The target was a helix-turn-helix domain-containing protein from Alphaproteobacteria, possibly a single domain of a longer chain. Its site was a largely hydrophobic face formed by the last two helices, edged with charged residues and flanked by loops. An 86-residue minibinder lay against it, using its third and fourth helices. All structures and binding outcomes here were computed by a model, and none was measured in an assay.

Target sequence: MALTNADAKIVLGMVARGDSRHHIAAWFGENQARIAEVEQGSHGQQTPAPPEDLPPKGPPGLKGRRMRAFAAKALKALEEDDLEAARQALEAGLARFDSNEA

Starting binder: SPAAALLTPAEHQEFAGLSPGERENAIIDRAAAKVFMPDSIRIIRLINRTFRARRAGDTRRARRLHQRAIRLARQTVRRISILLGD

The two are predicted to dock like this:
Amino acid sequence: MALTNADAKIVLGMVARGDSRHHIAAWFGENQARIAEVEQGSHGQQTPAPPEDLPPKGPPGLKGRRMRAFAAKALKALEEDDLEAARQALEAGLARFDSNEA
Amino acid sequence: SPAAALLTPAEHQEFAGLSPGERENAIIDRAAAKVFMPDSIRIIRLINRTFRARRAGDTRRARRLHQRAIRLARQTVRRISILLGD
């Protein structure tokens, strides 16, 4: 789906916030060239969206990144032969995301 | 994308009303959960089996089960990283 003028306002707001083009592209499911085109005026003169209208800074997959963090913590604990810490990390991750996936 | 490929048409439809950014985030999060939740259960089972083997004095089995847990945890981190685009 092509970027709309409303999308371009958010892109420009994210640029003004200092987000990397890579992360902006990921949020819109676009390649970085499409983001560069918006910066160059592909959608005309758009007012950058205000900070409160922007997605969180950084790449998308907010819950996925937390899940990876729980898995990584468990891996580190397993590598250190701390089996109880590893189990606790995975149980915490399961508890956190089980209700969010129901 | 790898995340999108992991979802069913019904799941994609579930997110169809979201803005592009919200939809991409939802797709990635759903795909990550499809890996994380079952793998966490599997790793916990391997940990529990490792404890049992250690208590039984079966040192070779305990070491093998521990290494399987490490390998699965590494794989889980890698697969989620792929889904995140990292």

Every swap was made in the binder, and its contacts were target residues. Each variant was compared with the parent sequence, the best design up to that point.

The first variant was p.His66Met + p.Ser81Tyr + p.Leu84Tyr. His66 had hydrogen-bonded to the target's Leu78 backbone and Ser81 to its Arg68, while Leu84 lay against Gly61, Gly64, Arg65 and Arg68. Versus the parent sequence, predicted binding was weaker. Met66 and Tyr81 only packed, and binder Asn25 lost its backbone bonds, so forfeited hydrogen bonds may have been the cost.

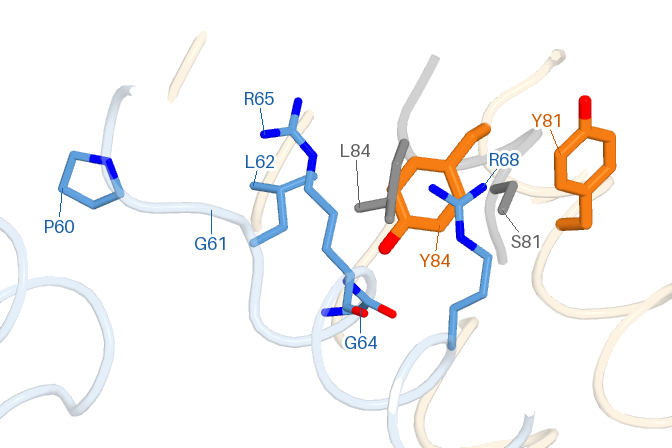
p.Leu84Tyr and p.Ser81Tyr near target Gly64, Arg65 and Arg68, with old side chains gray, new ones orange and target residues blue. Only one of the repeated predictions is pictured each time, with dashes for its possible hydrogen bonds; the text counts only contacts that most of the models share.

In p.Phe36Tyr + p.Ile47Val, Phe36 had contacted target Met67, Phe70, Ala71 and Gly93, and Ile47 had touched Leu78, Leu83, Ala86 and Arg87. Predicted affinity was maintained. Tyr36 added a hydrogen bond to the Leu90 backbone while Val47 kept only Leu83, possibly offsetting effects.

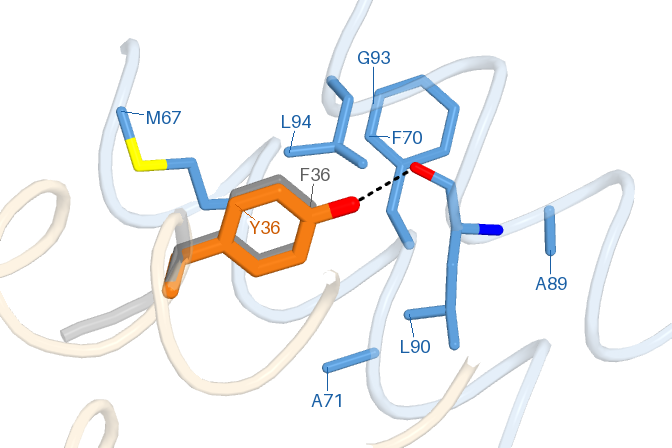
p.Phe36Tyr among target Met67, Phe70 and Leu90.

Next came p.Asp29Asn + p.Met37Phe. Asp29 had bonded to the target backbone from Leu62 to Gly64, and Met37 had rested on Leu94, Phe97 and Asp98. The modelled interface became stronger, and this variant became the parent sequence. Phe37 added Ser99, Asn29 and binder Phe15 reached Ala102, and binder Arg30 bonded to Asn100. The pair probably helped secure the target's C-terminal tail, though neither swap was tested alone.

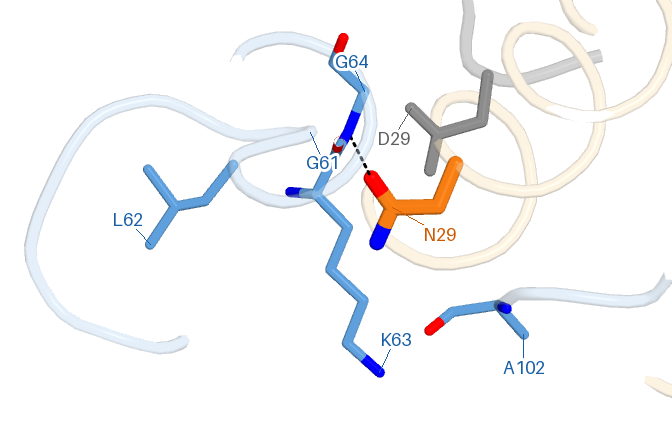
p.Asp29Asn beside target Lys63, Gly64 and Ala102.

In p.Ile28Val + p.Ser40Lys + p.Ile43Glu, Ile28 had touched target Pro60 and Gly61, Ser40 had met Leu90 and Leu94, and Ile43 had met Leu90. For binding, the set was predicted to be detrimental. Val28 lost Pro60, and the tail contacts of binder Phe15 and Arg30 disappeared. Placing two charges against leucines was plausibly unfavorable.

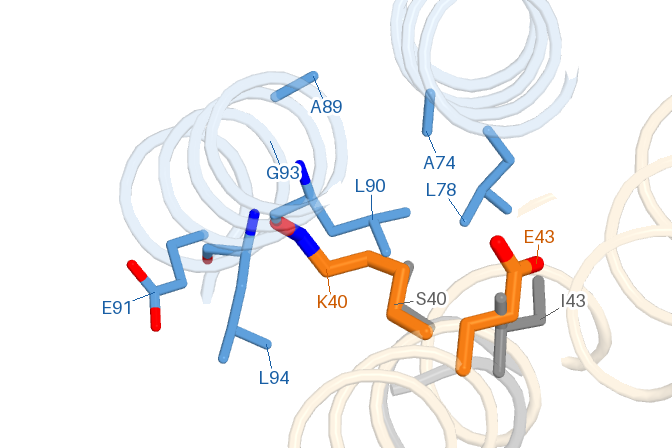
p.Ser40Lys and p.Ile43Glu near target Leu90 and Leu94.

Before p.Glu24Gln + p.Arg54Gly + p.Ala73Leu, Glu24 had leaned on target Trp27, Arg54 had paired with Asp81, and Ala73 had touched Leu75. Against the parent sequence, computed binding was weaker. Leu73 gained neighbors, but Gln24 only grazed the target and Gly54 gave up the salt bridge. Glycine may also have loosened the helix.

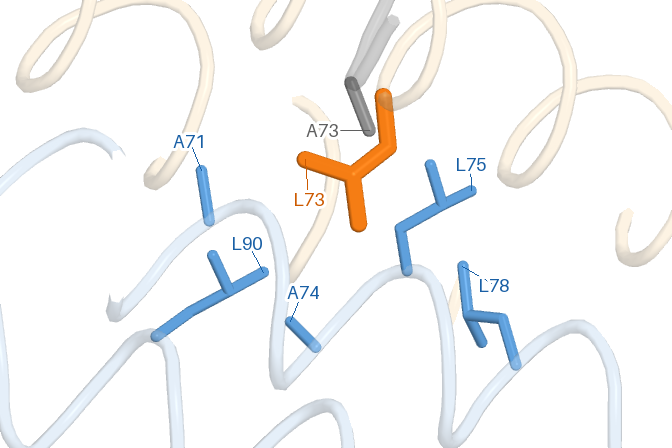
p.Ala73Leu among target Ala71, Ala74, Leu75 and Leu78.

With p.Asn29Trp + p.Ala33Tyr, the outgoing Asn29 had bonded to the backbone of target Lys63, Gly64 and Ala102, and Ala33 had touched Met67. Affinity was predicted to worsen. Both rings met Phe97, but position 29's hydrogen bonds and other tail contacts vanished, suggesting too much bulk.

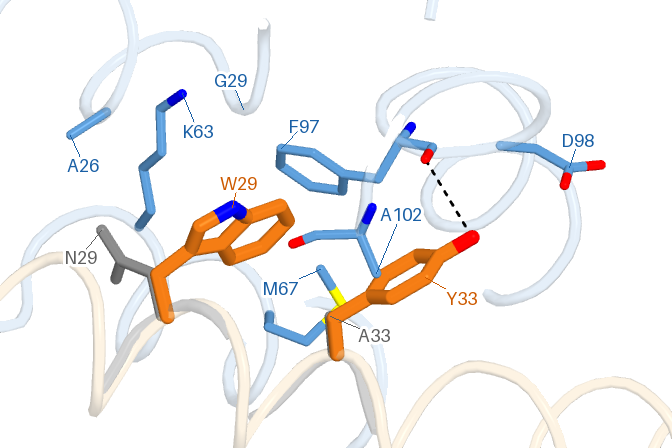
p.Asn29Trp and p.Ala33Tyr near target Lys63 and Phe97, with the old binder overlaid on the new pose.

In p.Ala32Val + p.Ala33Gly + p.Phe51Met, the alanines had touched target Gly64 and Met67 respectively, and Phe51 had covered Leu83 and Arg87. The modelled interface became neither stronger nor weaker. Val32 picked up Met67 as Gly33 withdrew, and Met51 kept both of the ring's partners, apparently preserving the packing.

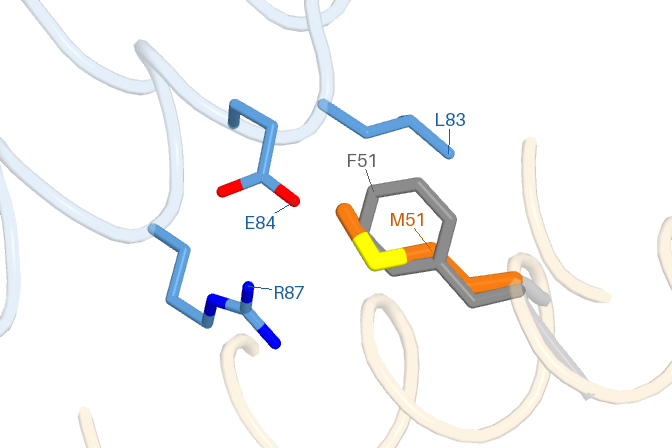
p.Phe51Met beside target Leu83, Glu84 and Arg87, with the old binder overlaid on the new pose.

For p.Ile43Ala + p.Arg74Gln, Ile43 had contacted target Leu90, while Arg74 had touched Leu75 and formed a salt bridge with Glu79. The predicted effect on binding was neutral. Ala43 scarcely reached Leu90 and Gln74 kept only Leu75, so the lost contacts seemed dispensable.

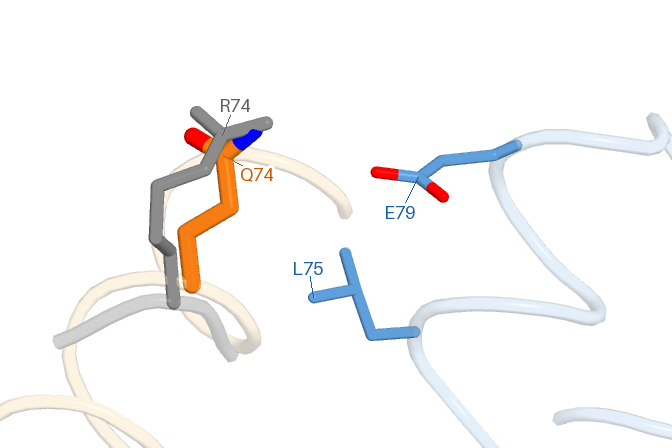
p.Arg74Gln near target Leu75 and Glu79.

In p.Asn25Pro + p.Phe36Leu + p.Ala73Gly, Asn25 had touched target Trp27 and bonded to Gly61, Phe36 had spanned both target helices, and Ala73 had met Leu75. Predicted binding was equivalent to the parent sequence's. Pro25 moved to Pro60, Leu36 kept only Met67, and Gly73 made little contact. A new backbone bond from binder Arg30 to target Glu101 may have compensated.

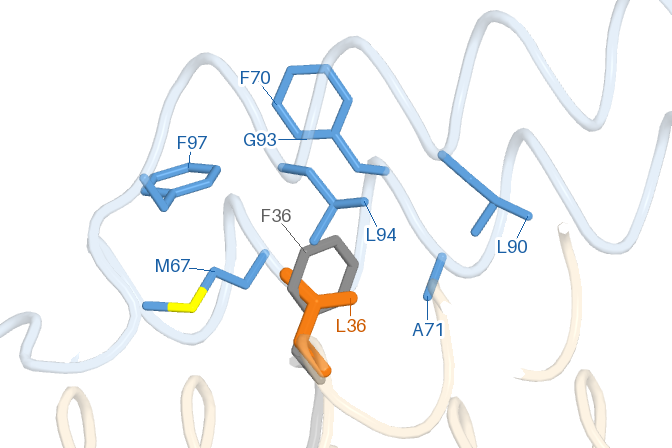
p.Phe36Leu among target Met67, Phe70 and Leu94.

The swaps p.Asn25Ser + p.Phe51Met replaced the asparagine at target Trp27 and Gly61 and the ring on Leu83 and Arg87. Computed affinity held steady. Both replacements retained those contacts, and Ser25 added Pro60, which probably explained the tolerance.

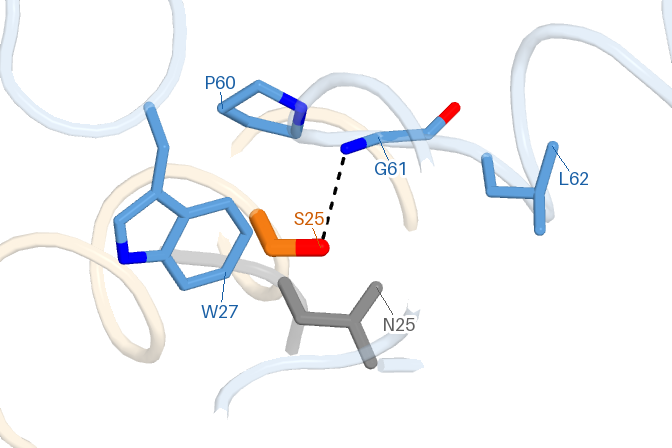
p.Asn25Ser near target Trp27, Pro60 and Gly61.

Before p.Phe37Met + p.Ser40His + p.Leu84Val, Phe37 had touched target Leu94 and Phe97 through Ser99, Ser40 had met Leu90 and Leu94, and Leu84 had spanned Gly61 to Arg68. Under these swaps, the predicted interface weakened. His40 added Ala71, but Met37 lost Ser99, Val84 lost Gly61 and Arg68, and the binder released Ala102. Thinner packing and a looser tail could both have contributed.

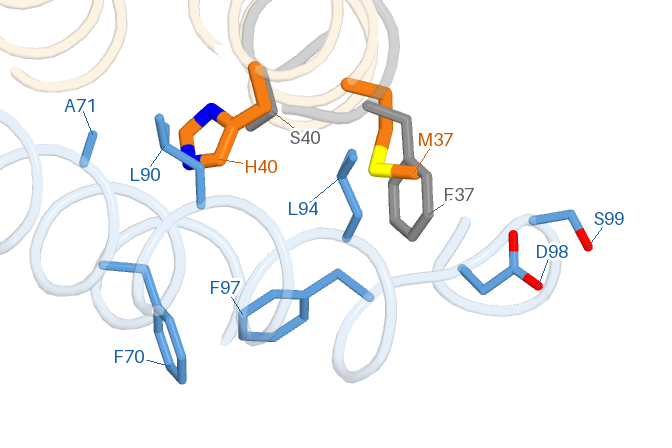
p.Phe37Met and p.Ser40His near target Leu90, Leu94 and Phe97.

In p.Phe36Tyr + p.Phe37Ile, Phe36 had sat between the target helices and Phe37 at the base of the tail. The pair was predicted to harm binding. Tyr36 again bonded to target Leu90, whereas Ile37 kept only Leu94 and several tail contacts went. Since Tyr36 had been tolerated earlier, Ile37 was the likelier cause.

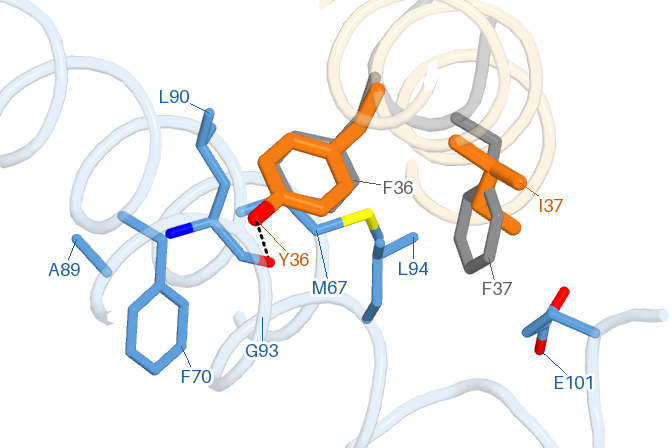
p.Phe36Tyr and p.Phe37Ile near target Phe70, Leu90 and Leu94.

For p.Asn29Thr + p.Phe36Leu + p.Ile70Leu, Asn29 had made three bonds to the target backbone, Phe36 had bridged the helices, and Ile70 had touched Leu78 and Glu79. Relative to the parent sequence, modelled binding was equivalent. Leu70 kept its partners and Leu36 only Met67. Thr29 lost the bonds but touched Glu101 and Ala102, so holding the tail perhaps mattered more.

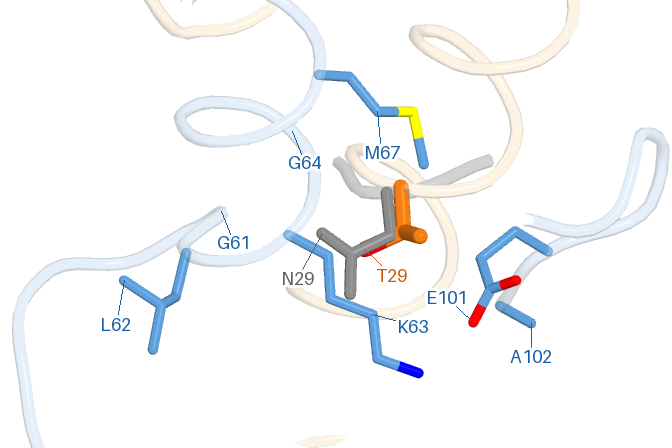
p.Asn29Thr beside target Lys63, Glu101 and Ala102.

In p.Glu22Asp + p.Glu24Gln, Glu22 had only brushed target Trp27, while Glu24 had packed against it. Predicted affinity worsened. Both new residues made just glancing contact. As with the earlier Gln24 variant, reduced packing on Trp27 was a possible cause.

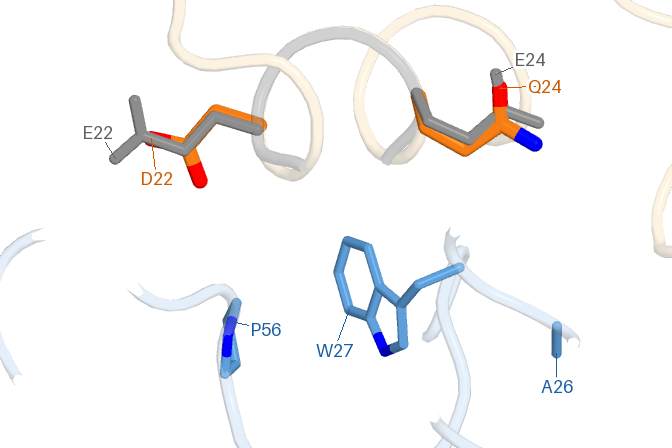
p.Glu22Asp and p.Glu24Gln near target Ala26, Trp27 and Pro56.

With p.Phe37Leu + p.Asp86Gly, the old Phe37 had covered target Leu94 and the tail's base, and Asp86 had formed salt bridges with Arg65 and Arg68. The interface was computed to become weaker. Leu37 kept only Phe97, other tail contacts dropped away, and both bridges disappeared. Either swap could have been responsible.

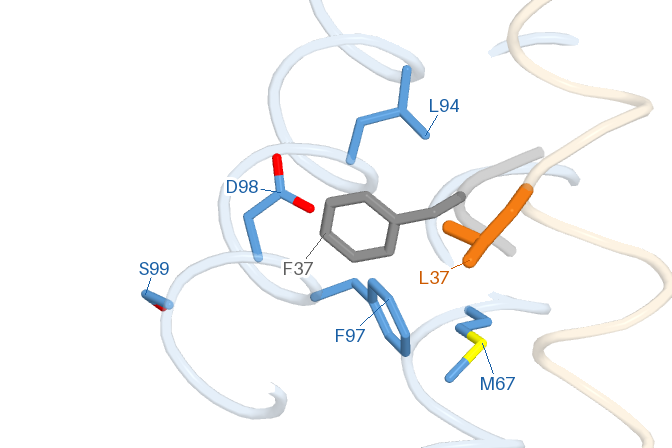
p.Phe37Leu near target Leu94, Phe97 and Asp98.

In p.Phe37Ala + p.Asn48His + p.Phe51Arg, Phe37 had contacted the target's tail, Asn48 had bonded to Arg87, and Phe51 had lain on Leu83 and Arg87. The expected effect on binding was detrimental. Ala37 hardly reached the target, His48 had no stable partner, and Arg51 paired with target Glu84 but approached the like-charged Arg87. Tail contacts again fell away, implicating the missing ring at 37.

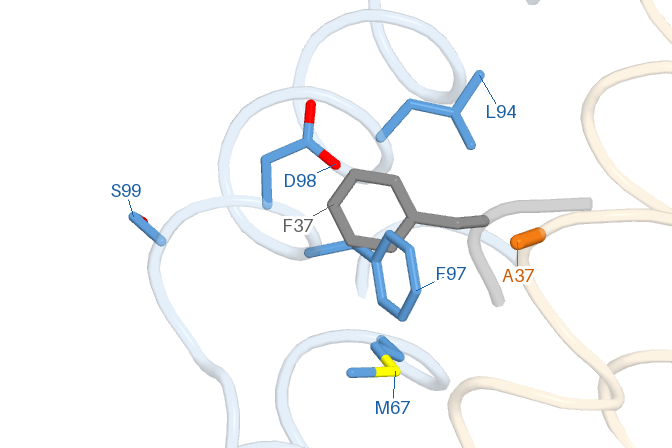
p.Phe37Ala near target Leu94, Phe97 and Ser99.

Before p.Glu22Ala + p.Glu24Met + p.Phe51Arg, Glu22 had grazed target Trp27, Glu24 had rested on it, and Phe51 had touched Leu83 and Arg87. Versus the parent sequence, predicted binding was stronger, and the variant was kept. Met24 nestled among target Ile10, Trp27, Phe28 and Pro55, while binder Pro20 and Gly21 reached Asp53. Ala22 had no lasting contact and Arg51 touched only Leu83, so filling that hydrophobic patch was the likeliest reason, although Met24 was never isolated.

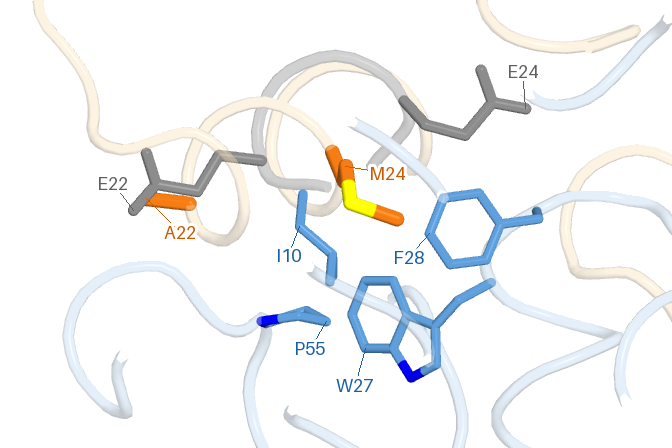
p.Glu24Met and p.Glu22Ala near target Ile10, Trp27, Phe28 and Pro55.

This last variant was the best overall, carrying p.Glu22Ala + p.Glu24Met + p.Asp29Asn + p.Met37Phe + p.Phe51Arg. It was predicted to bind far better than the starting design, with a confidently modelled interface.

Final binder: SPAAALLTPAEHQEFAGLSPGARMNAIINRAAAKVFFPDSIRIIRLINRTRRARRAGDTRRARRLHQRAIRLARQTVRRISILLGD

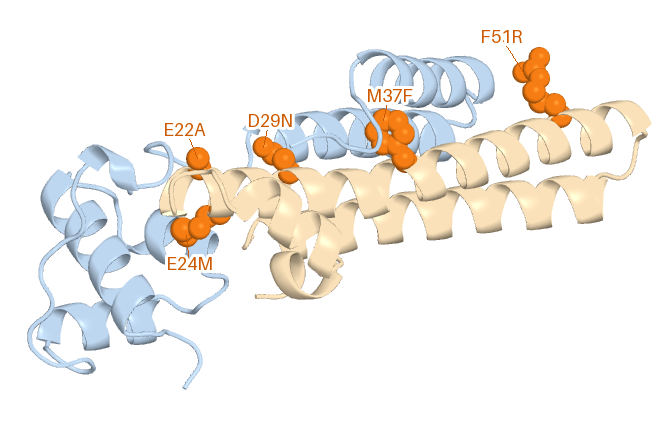
The final complex, with the target pale blue, the binder pale orange and side chains that differ from the start as orange spheres.

The predictions favored a binder that covered the helical face and also held the target's Trp27 patch and C-terminal tail. That meant a flexible hydrophobic side chain at binder position 24, a modest polar one at 29, and phenylalanine at 37, where every variant carrying a replacement fared worse. Binder positions 36, 44, 47 and 77 supplied hydrophobic packing, with some latitude at 36 and 47, while 25, 51 and 74 tolerated substitution.

Because swaps came in groups, the cautions were less certain. The predictions disfavored glutamine at 24, large rings at 29 and 33, and bulky or charged residues facing target Leu90 from 40 and 43. They also supported keeping binder Leu84, the hydrogen bonds of His66 and Ser81, and the salt bridges of Arg54 and Asp86.